# Editing a minibinder against a Prunus leucine-rich repeat protein

The binder covered a surface near the end of the target chain: a beta strand, a short helix and the adjoining loops. The target was a leucine-rich repeat-containing N-terminal plant-type domain-containing protein from Prunus, possibly one domain of it.

Target sequence: MELHGRLILFTFLHGFLLLCMNTPMESATLPSCNTFGNETDRLALLDLKKRITQDPLHVMSSWNDSLNFCDWVGVTCNRCTKRVVILKLTAQKLAGSLPKSIGNLSHLTGIDLVNNSFAGEIPQEIGRLGSLRSLNLSRNSFGGKIPSNISHCAQLRVIRLSIK

Starting minibinder, 72 residues: DNYTYDFLILIEPIGGYKIFIFRLKSEASREAQIRVLRERVIDVFKEKNPDLIYEITVDKDGLLVLTIIIKQ

Predicted structure:
């Protein structure tokens, strides 16, 4: 006779059913995503747009108020936070420089500006990017010093860049 | 000079230190490449980390490699 086993099984099943019935049922709805509070990212991207001096392919034309900045060419946002996580503008024939406010894009994980004509120094504010994992600035016209503040990017392991 | 200096930079945090490895590829003279490493990397990193140690070596392909070690 398995009386202990049957009693334990009934008690467990009863407790399990009560737990299931008393568990909050609402979990199928996606969390409310942030639709506000992204002004810092937008302003930093507009600062970059202001520093573009040549744009023969009209890449920056999508960077305007008629589109959310998450739909701008080269900009990838996190789906829920709507913060910029990737900036990728490879081989777009762009000329210009990086603004100090690049360091305000605090959720950036990747920057890829390979094969353009960006110039000037890489701003030390790049060191504010605590989530940055990838930085590709090769095949450009950057100059000056390599910013020592890259040591503050805790997630960064590999950098590719070209300096004149 | 009109040369390009291509860097591959590897960063390794190890036991309270951070190690930077700068692999430099350029058509410029060896002397010009060392000057770039001094002026644009070593001197810059020393401003914030005066106790850093460094060495310059040559890898198996003949490229200059700068290693910088910084205490966190």
């Amino acid at each position: 006779m398995e009386l202990h086993g049957r009693l334990i099984l009934f008690t467990f099943l009863h407790g399990f059913l009560l737990l299931c019935m008393n568990t909050p049922m609402e979990s199928a709805t996606l969390p409310s995503c942030n639709t506000f509070g992204n002004e810092t990212d937008r302003l930093a991207l507009l600062d970059l747009k202001k520093r573009i001096t040549q744009d023969p392919l009209h890449v920056m034309s999508s960077w305007n108020d008629s589109l959310n900045f998450c739909d701008w060419v080269g900009v990838t946002c996190n789906r829920c936070t709507k913060r910029v996580v990737i900036l990728k503008l490879t081989a777009q024939k762009l000329a210009g420089s990086l603004p100090k406010s690049i360091g305000n894009l605090s959720h950036l994980t990747g920057i890829d500006l390979v094969n353009n004509s960006f110039a000037g120094e890489i701003p030390q504010e790049i060191g504010r990017l605590g989530s940055l994992r990838s930085l590709n600035l090769s095949r450009n016209s950057f100059g000056g010093k390599i910013p020592s503040n890259i040591s503050h990017c805790a997630q960064l392991r590999v950098i590719r860049l070209s300096i004149k | 000079d009109n040369y390009t200096y291509d860097f591959l930079i590897l960063i390794e945090p190890i036991g309270g230190y951070k190690i930077f490895i700068f692999r430099l590829k350029s058509e410029a003279s060896r002397e010009a490449q060392i000057r770039v490493l001094r002026e644009r990397v070593i001197d810059v990193f020393k401003e914030k980390n005066p106790d850093l140690i460094y060495e310059i070596t040559v890898d198996k392909d003949g490229l200059l490699v700068l290693t910088i070690i910084i205490k966190q």

All structures and outcomes here came from computational prediction, not from measurement.

The binder's first strand paired with the target's, with binder Y5, F7, I9 and I11 making backbone hydrogen bonds to target I163, L161, I159 and R157. Its second strand and helix covered much of the stretch from target G144 to S151. Each round edited the current lead, the best design up to that point.

## Round 1: L8N and I9L

L8N with I9L was predicted to strongly disfavor complex formation. On the first strand, L8 had rested against target R160, which asparagine only grazed. L9 kept its hold on target I159 but lost I146, and binder L10, I11 and K18 also lost packing. Backbone pairing alone seemed insufficient, and the starting design remained the current lead.

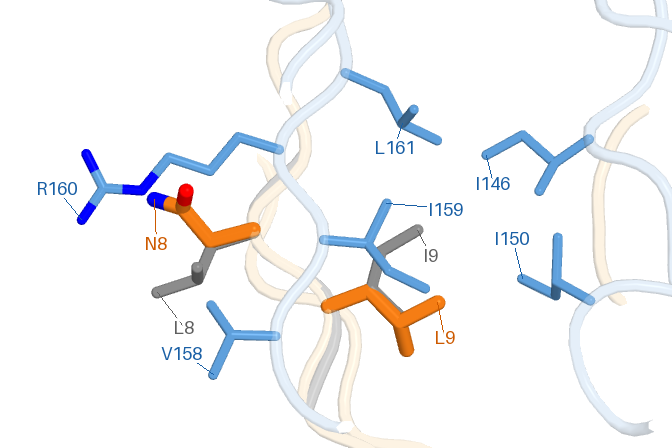
L8N and I9L near target I146, I159 and R160, with old side chains gray, new ones orange and target residues blue. In every panel, a dashed line is a polar contact in that particular model; the text goes by what most predictions agree on, which may be fewer bonds.

## Round 2: D6S and E47L

With D6S and E47L introduced, the predicted verdict for binding was essentially no change. Serine, also small and polar, preserved the strand's hydrogen bond to target S162. On the helix, L47 gave up only a marginal contact with target K145. Neither edit was kept.

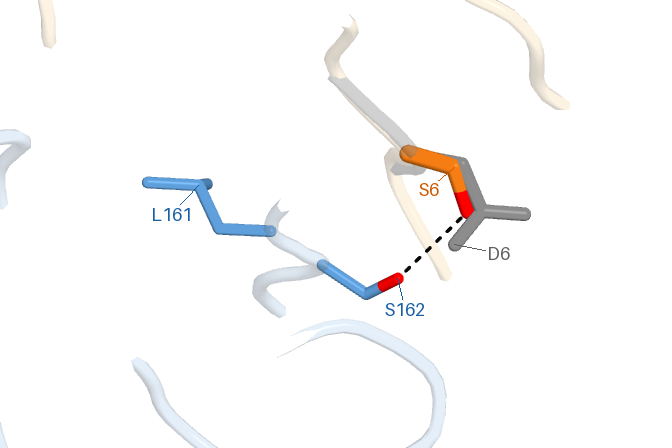
D6S beside target L161 and S162, with the old binder laid onto the new pose.

## Round 3: R38K and K48E

Against the current lead, the computed binding outcome for R38K with K48E was a gain. Binder K48 had skimmed target Q124, S148 and N149, whereas glutamate hydrogen-bonded to S148 and H152. Position 38, also helical, had no lasting target contact either way, and binder F22 lost target I146. The new bonds may have helped, but neither edit was tested alone. Both were carried forward.

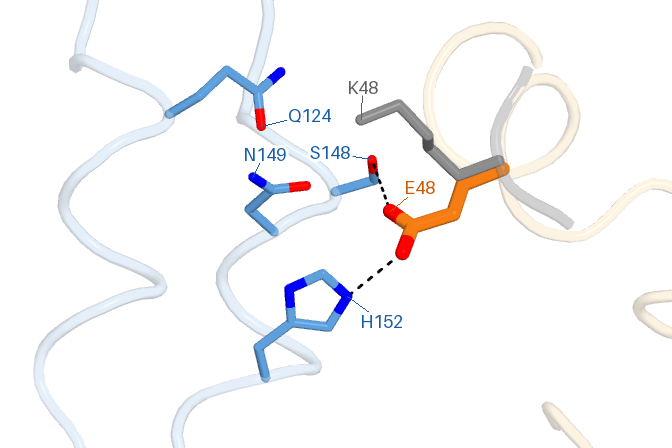
K48E among target Q124, S148, N149 and H152.

## Round 4: I9V and I11F

In the model, I9V with I11F heavily disfavored complex formation. Both strand positions kept their backbone bonds, but the shorter V9 lost target I146 and L161, while F11 lost isoleucine's packing against target L156, R157 and I159. Side-chain shape appeared to matter beyond hydrophobicity. The pair was dropped.

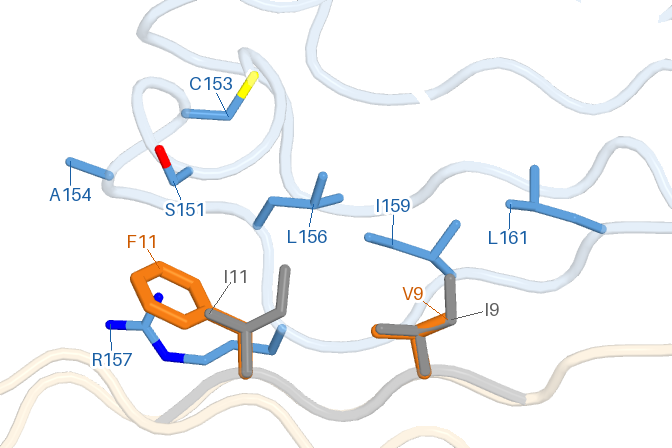
I9V and I11F near target L156, R157, I159 and L161.

## Round 5: F7W and E47Q

Once F7W and E47Q were introduced, the predicted verdict was severely impaired binding. Binder F7 had nestled among target I146, L161 and I163, while E47 had no stable contact. The variant could not be placed reliably, so crowding by the larger tryptophan remained a guess. The current lead stood.

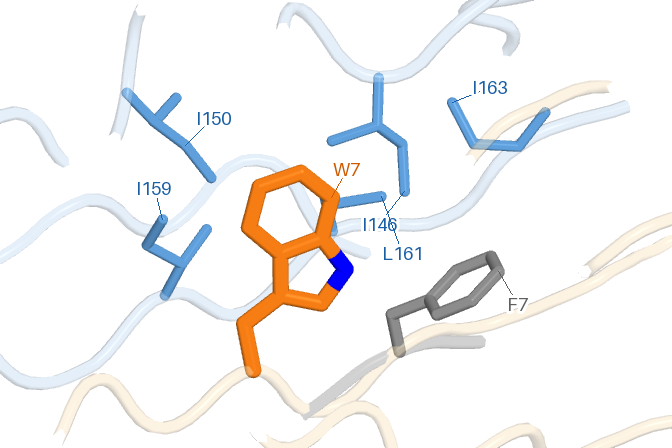
F7W near target I146, L161 and I163, with the variant laid onto the earlier design's pose.

## Round 6: Y5Q and E48T

The modelled binding outcome for Y5Q with E48T was a loss relative to the current lead. Q5 retained the strand's backbone bond to target I163 and added packing there. The shorter T48 bonded to target S148 but no longer H152. Binder F7 lost target L161, although F22 regained I146. Either edit could have been responsible, and neither was kept.

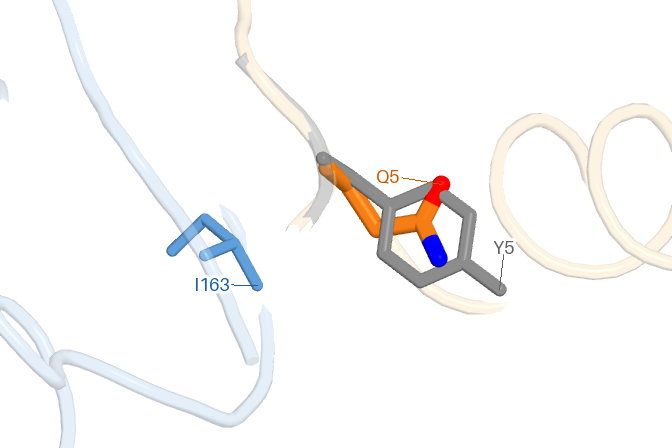
Y5Q beside target I163.

## Round 7: T4E and E47V

T4E with E47V was expected to disfavor complex formation. In the loop before the first strand, E4 engaged target S162 in place of threonine's bond to K164. V47 made no steady contact, but neighboring E48 lost its bond to target S148. These polar losses may have outweighed the new contact, and both edits were discarded.

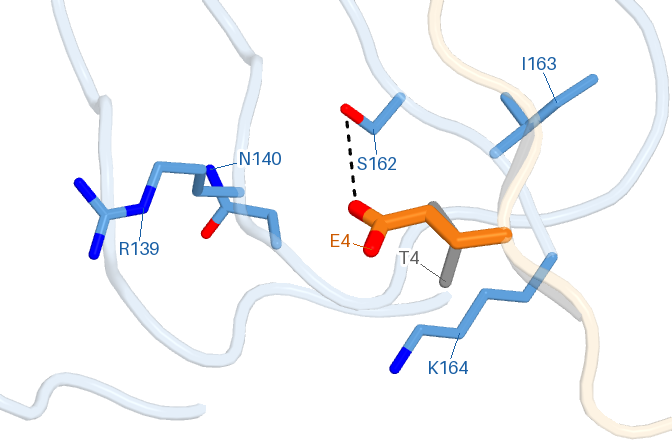
T4E near target S162, I163 and K164, with the old binder laid onto the new pose.

## Round 8: L8Y and E39L

With L8Y and E39L in place, the computed verdict for binding was impairment. Tyrosine spanned target V158 and R160, but binder L10 lost V158, suggesting that the ring displaced its neighbor. Binder I9 also lost target I146, and E48 its bond to H152. On the helix, L39 shed a faint contact with target K145. The current lead was unchanged.

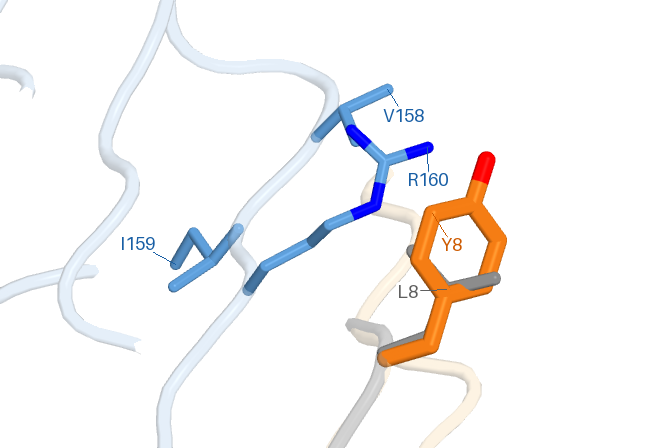
L8Y beside target V158, I159 and R160.

## Round 9: V44W and F45Y

Compared with the current lead, the predicted binding outcome for V44W with F45Y was a large loss. W44 still lay against target K145. Y45 bonded to the backbone of target P147 but left I150, as did binder F20, and I11 shifted its packing from target L156 and R157 to I150. The bulkier helix face probably disturbed the wider fit, and it was not retained.

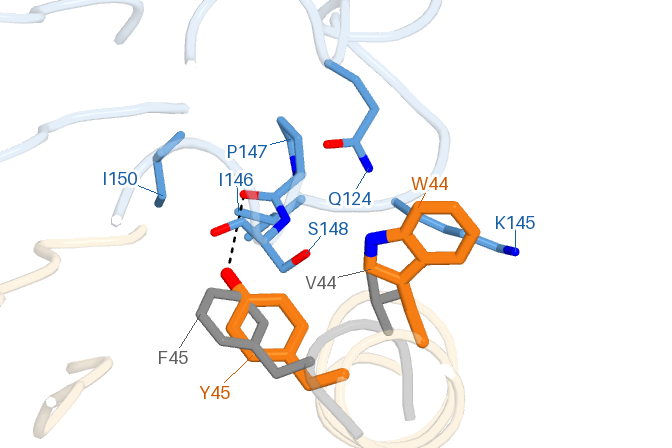
V44W and F45Y near target K145, P147, S148 and I150.

## Round 10: F20L and E48Y

F20L with E48Y was predicted to leave complex formation about the same. On the second strand, the smaller L20 lost target I150 and only brushed S151. Y48 gave up the hydrogen bonds to target S148 and H152. The contacts did not explain this tolerance, and neither edit was adopted.

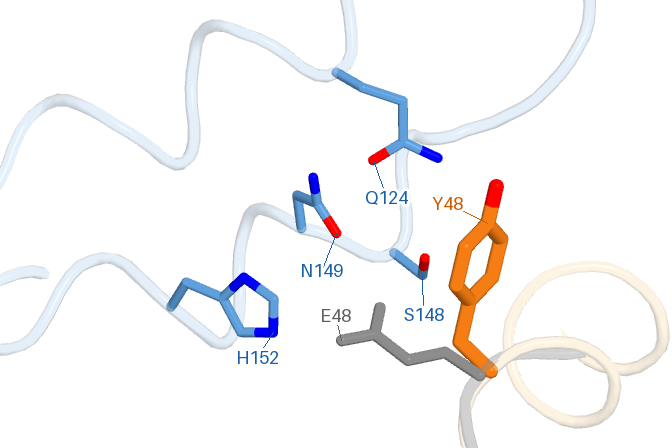
E48Y among target Q124, S148, N149 and H152.

## Round 11: R40D and V44D

When R40D and V44D were introduced, the modelled verdict for binding was severe impairment. From the helix, arginine had reached target I163 and the backbone of K164, whereas aspartate kept only the backbone bond to I146. Binder T4 also lost target K164. D44 added bonds to target Q124 and S148, apparently without compensating. Both edits were dropped.

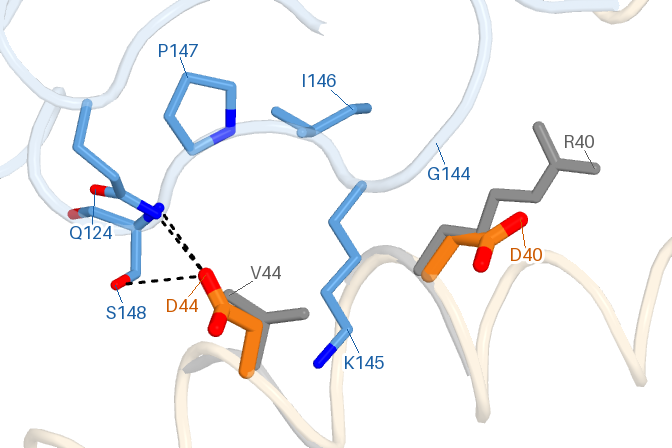
R40D and V44D near target Q124, K145, I146 and S148, with the old binder laid onto the new pose.

## Round 12: E48K and E55K

The computed binding outcome for E48K with E55K was a gain over the current lead. The restored K48 bonded to target N149 instead of S148 and H152, and binder F7 lost target L161. Position 55, on the third strand, had no steady target contact before or after. Opposite swaps at position 48 had now each accompanied a gain, so their partner edits may have mattered in ways the contacts did not show. Both edits were kept.

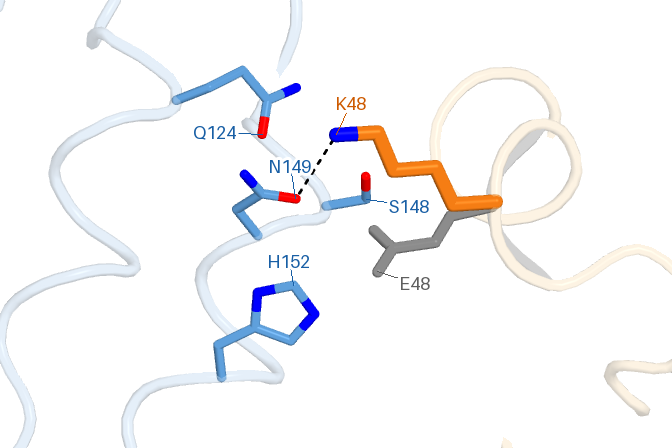
E48K among target Q124, S148, N149 and H152.

## Round 13: T4S and K48H

T4S with K48H was computed to disfavor complex formation. Serine lost the hydrogen bond to target K164, perhaps because threonine's branching had oriented the hydroxyl. H48 bonded to target S148 rather than N149. Although binder F7 and I9 regained target L161, the current lead stayed in place.

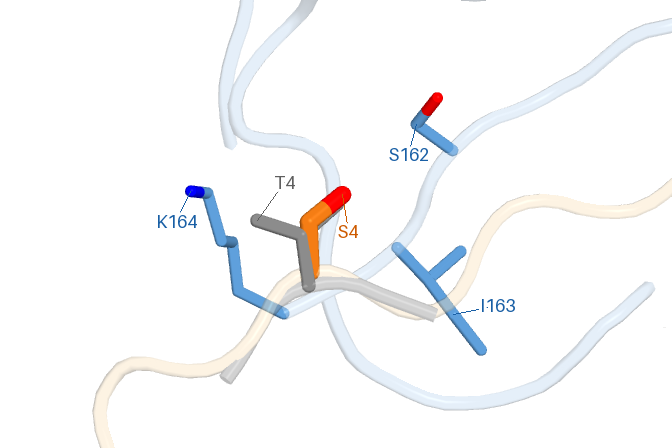
T4S beside target S162, I163 and K164.

## Round 14: R40M and K48L

With R40M and K48L introduced, the predicted verdict was much poorer binding. Methionine preserved packing against target G144 and I163, but its side chain could not donate a hydrogen bond to the K164 backbone. L48 leaned on target S148 and lost the N149 bond. Nonpolar contact seemed a poor substitute, and the pair was set aside.

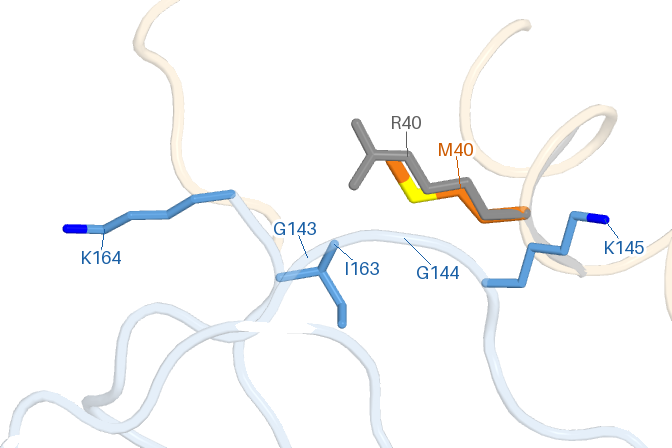
R40M near target G144, I163 and K164.

## Round 15: D6G and R40H

Against the current lead, the expected binding outcome for D6G with R40H was a large loss. Glycine removed the bond to target S162 and may have loosened the strand. H40 bonded to the backbone of target G144 but no longer to that of K164, a loss shared by every replacement of R40. Neither edit was kept.

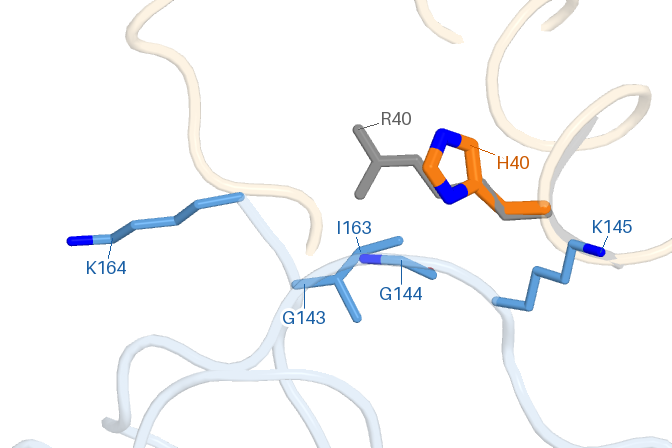
R40H near target G144, I163 and K164.

## Round 16: I21T and N49Y

I21T with N49Y was predicted to favor complex formation. In the loop after the helix, N49 had made no lasting contact, while the longer tyrosine packed against target S151 and hydrogen-bonded to it. Binder K48 added contacts with target S148 and H152, and R40 bonded to the G144 backbone. Position 21, on the second strand, stayed out of the interface, making Y49 the likelier but unproven cause. Both were carried forward.

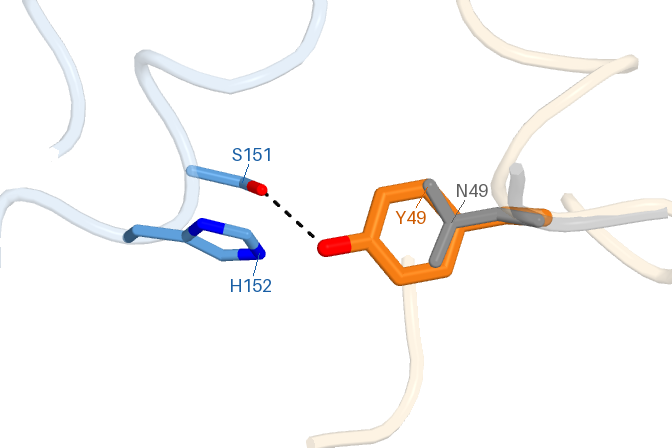
N49Y beside target S151 and H152.

## Round 17: D6F and F7E

Once D6F and F7E were introduced, the computed verdict for binding was severe impairment. F6 took over the backbone bond to target L161 and packed against I163. E7 formed a salt bridge with target R160 in place of phenylalanine's contacts with I146 and I163. Binder T4 and L8 lost their partners too, suggesting that the strand had slipped out of register. The edits were discarded.

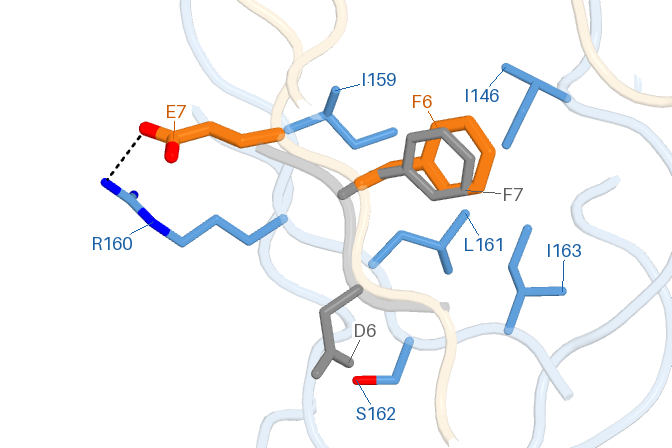
D6F and F7E near target I146, R160, L161 and I163.

## The final design

The overall best design came from round 16. It carried I21T, R38K, N49Y and E55K, with position 48 back at lysine. Its interface was confidently modelled, and its predicted binding was far better than at the start.

Final sequence: DNYTYDFLILIEPIGGYKIFTFRLKSEASREAQIRVLKERVIDVFKEKYPDLIYKITVDKDGLLVLTIIIKQ

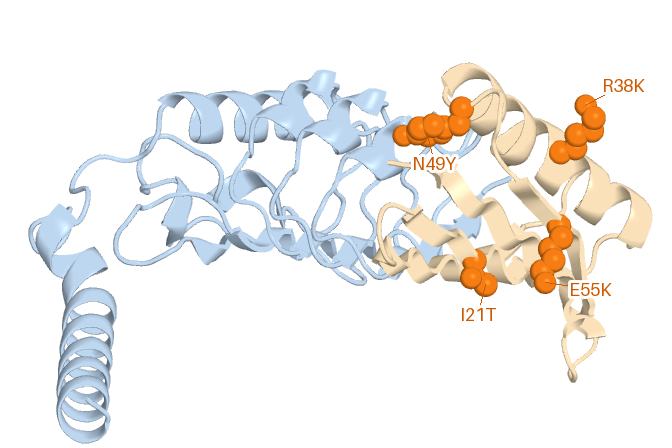
The whole final complex, with the target pale blue, the binder pale orange and side chains that differ from the start as orange spheres.

## What the predictions favored

The predictions favored a binder strand paired with target R157 to I163, with F7, I9 and I11 covering the hydrophobic patch of target I146, L156, I159 and I163. Alongside these, they favored leucine at binder position 8, a small hydrogen-bonding residue at 6 for target S162, and threonine at 4 for target K164.

On the binder's helix, they favored a long hydrogen-bond donor, arginine, at 40, with nonpolar V41, V44 and F45 against target I146, K145 and I150 respectively. Position 48 accepted lysine, glutamate or tyrosine in different settings, and tyrosine at 49 extended the interface at target S151.

Because edits came in pairs, these individual preferences were inferences. The predictions argued against reshaping the strand's hydrophobic side chains, swapping the polar and nonpolar pattern at 6 and 7, enlarging 44 and 45 together, or replacing R40.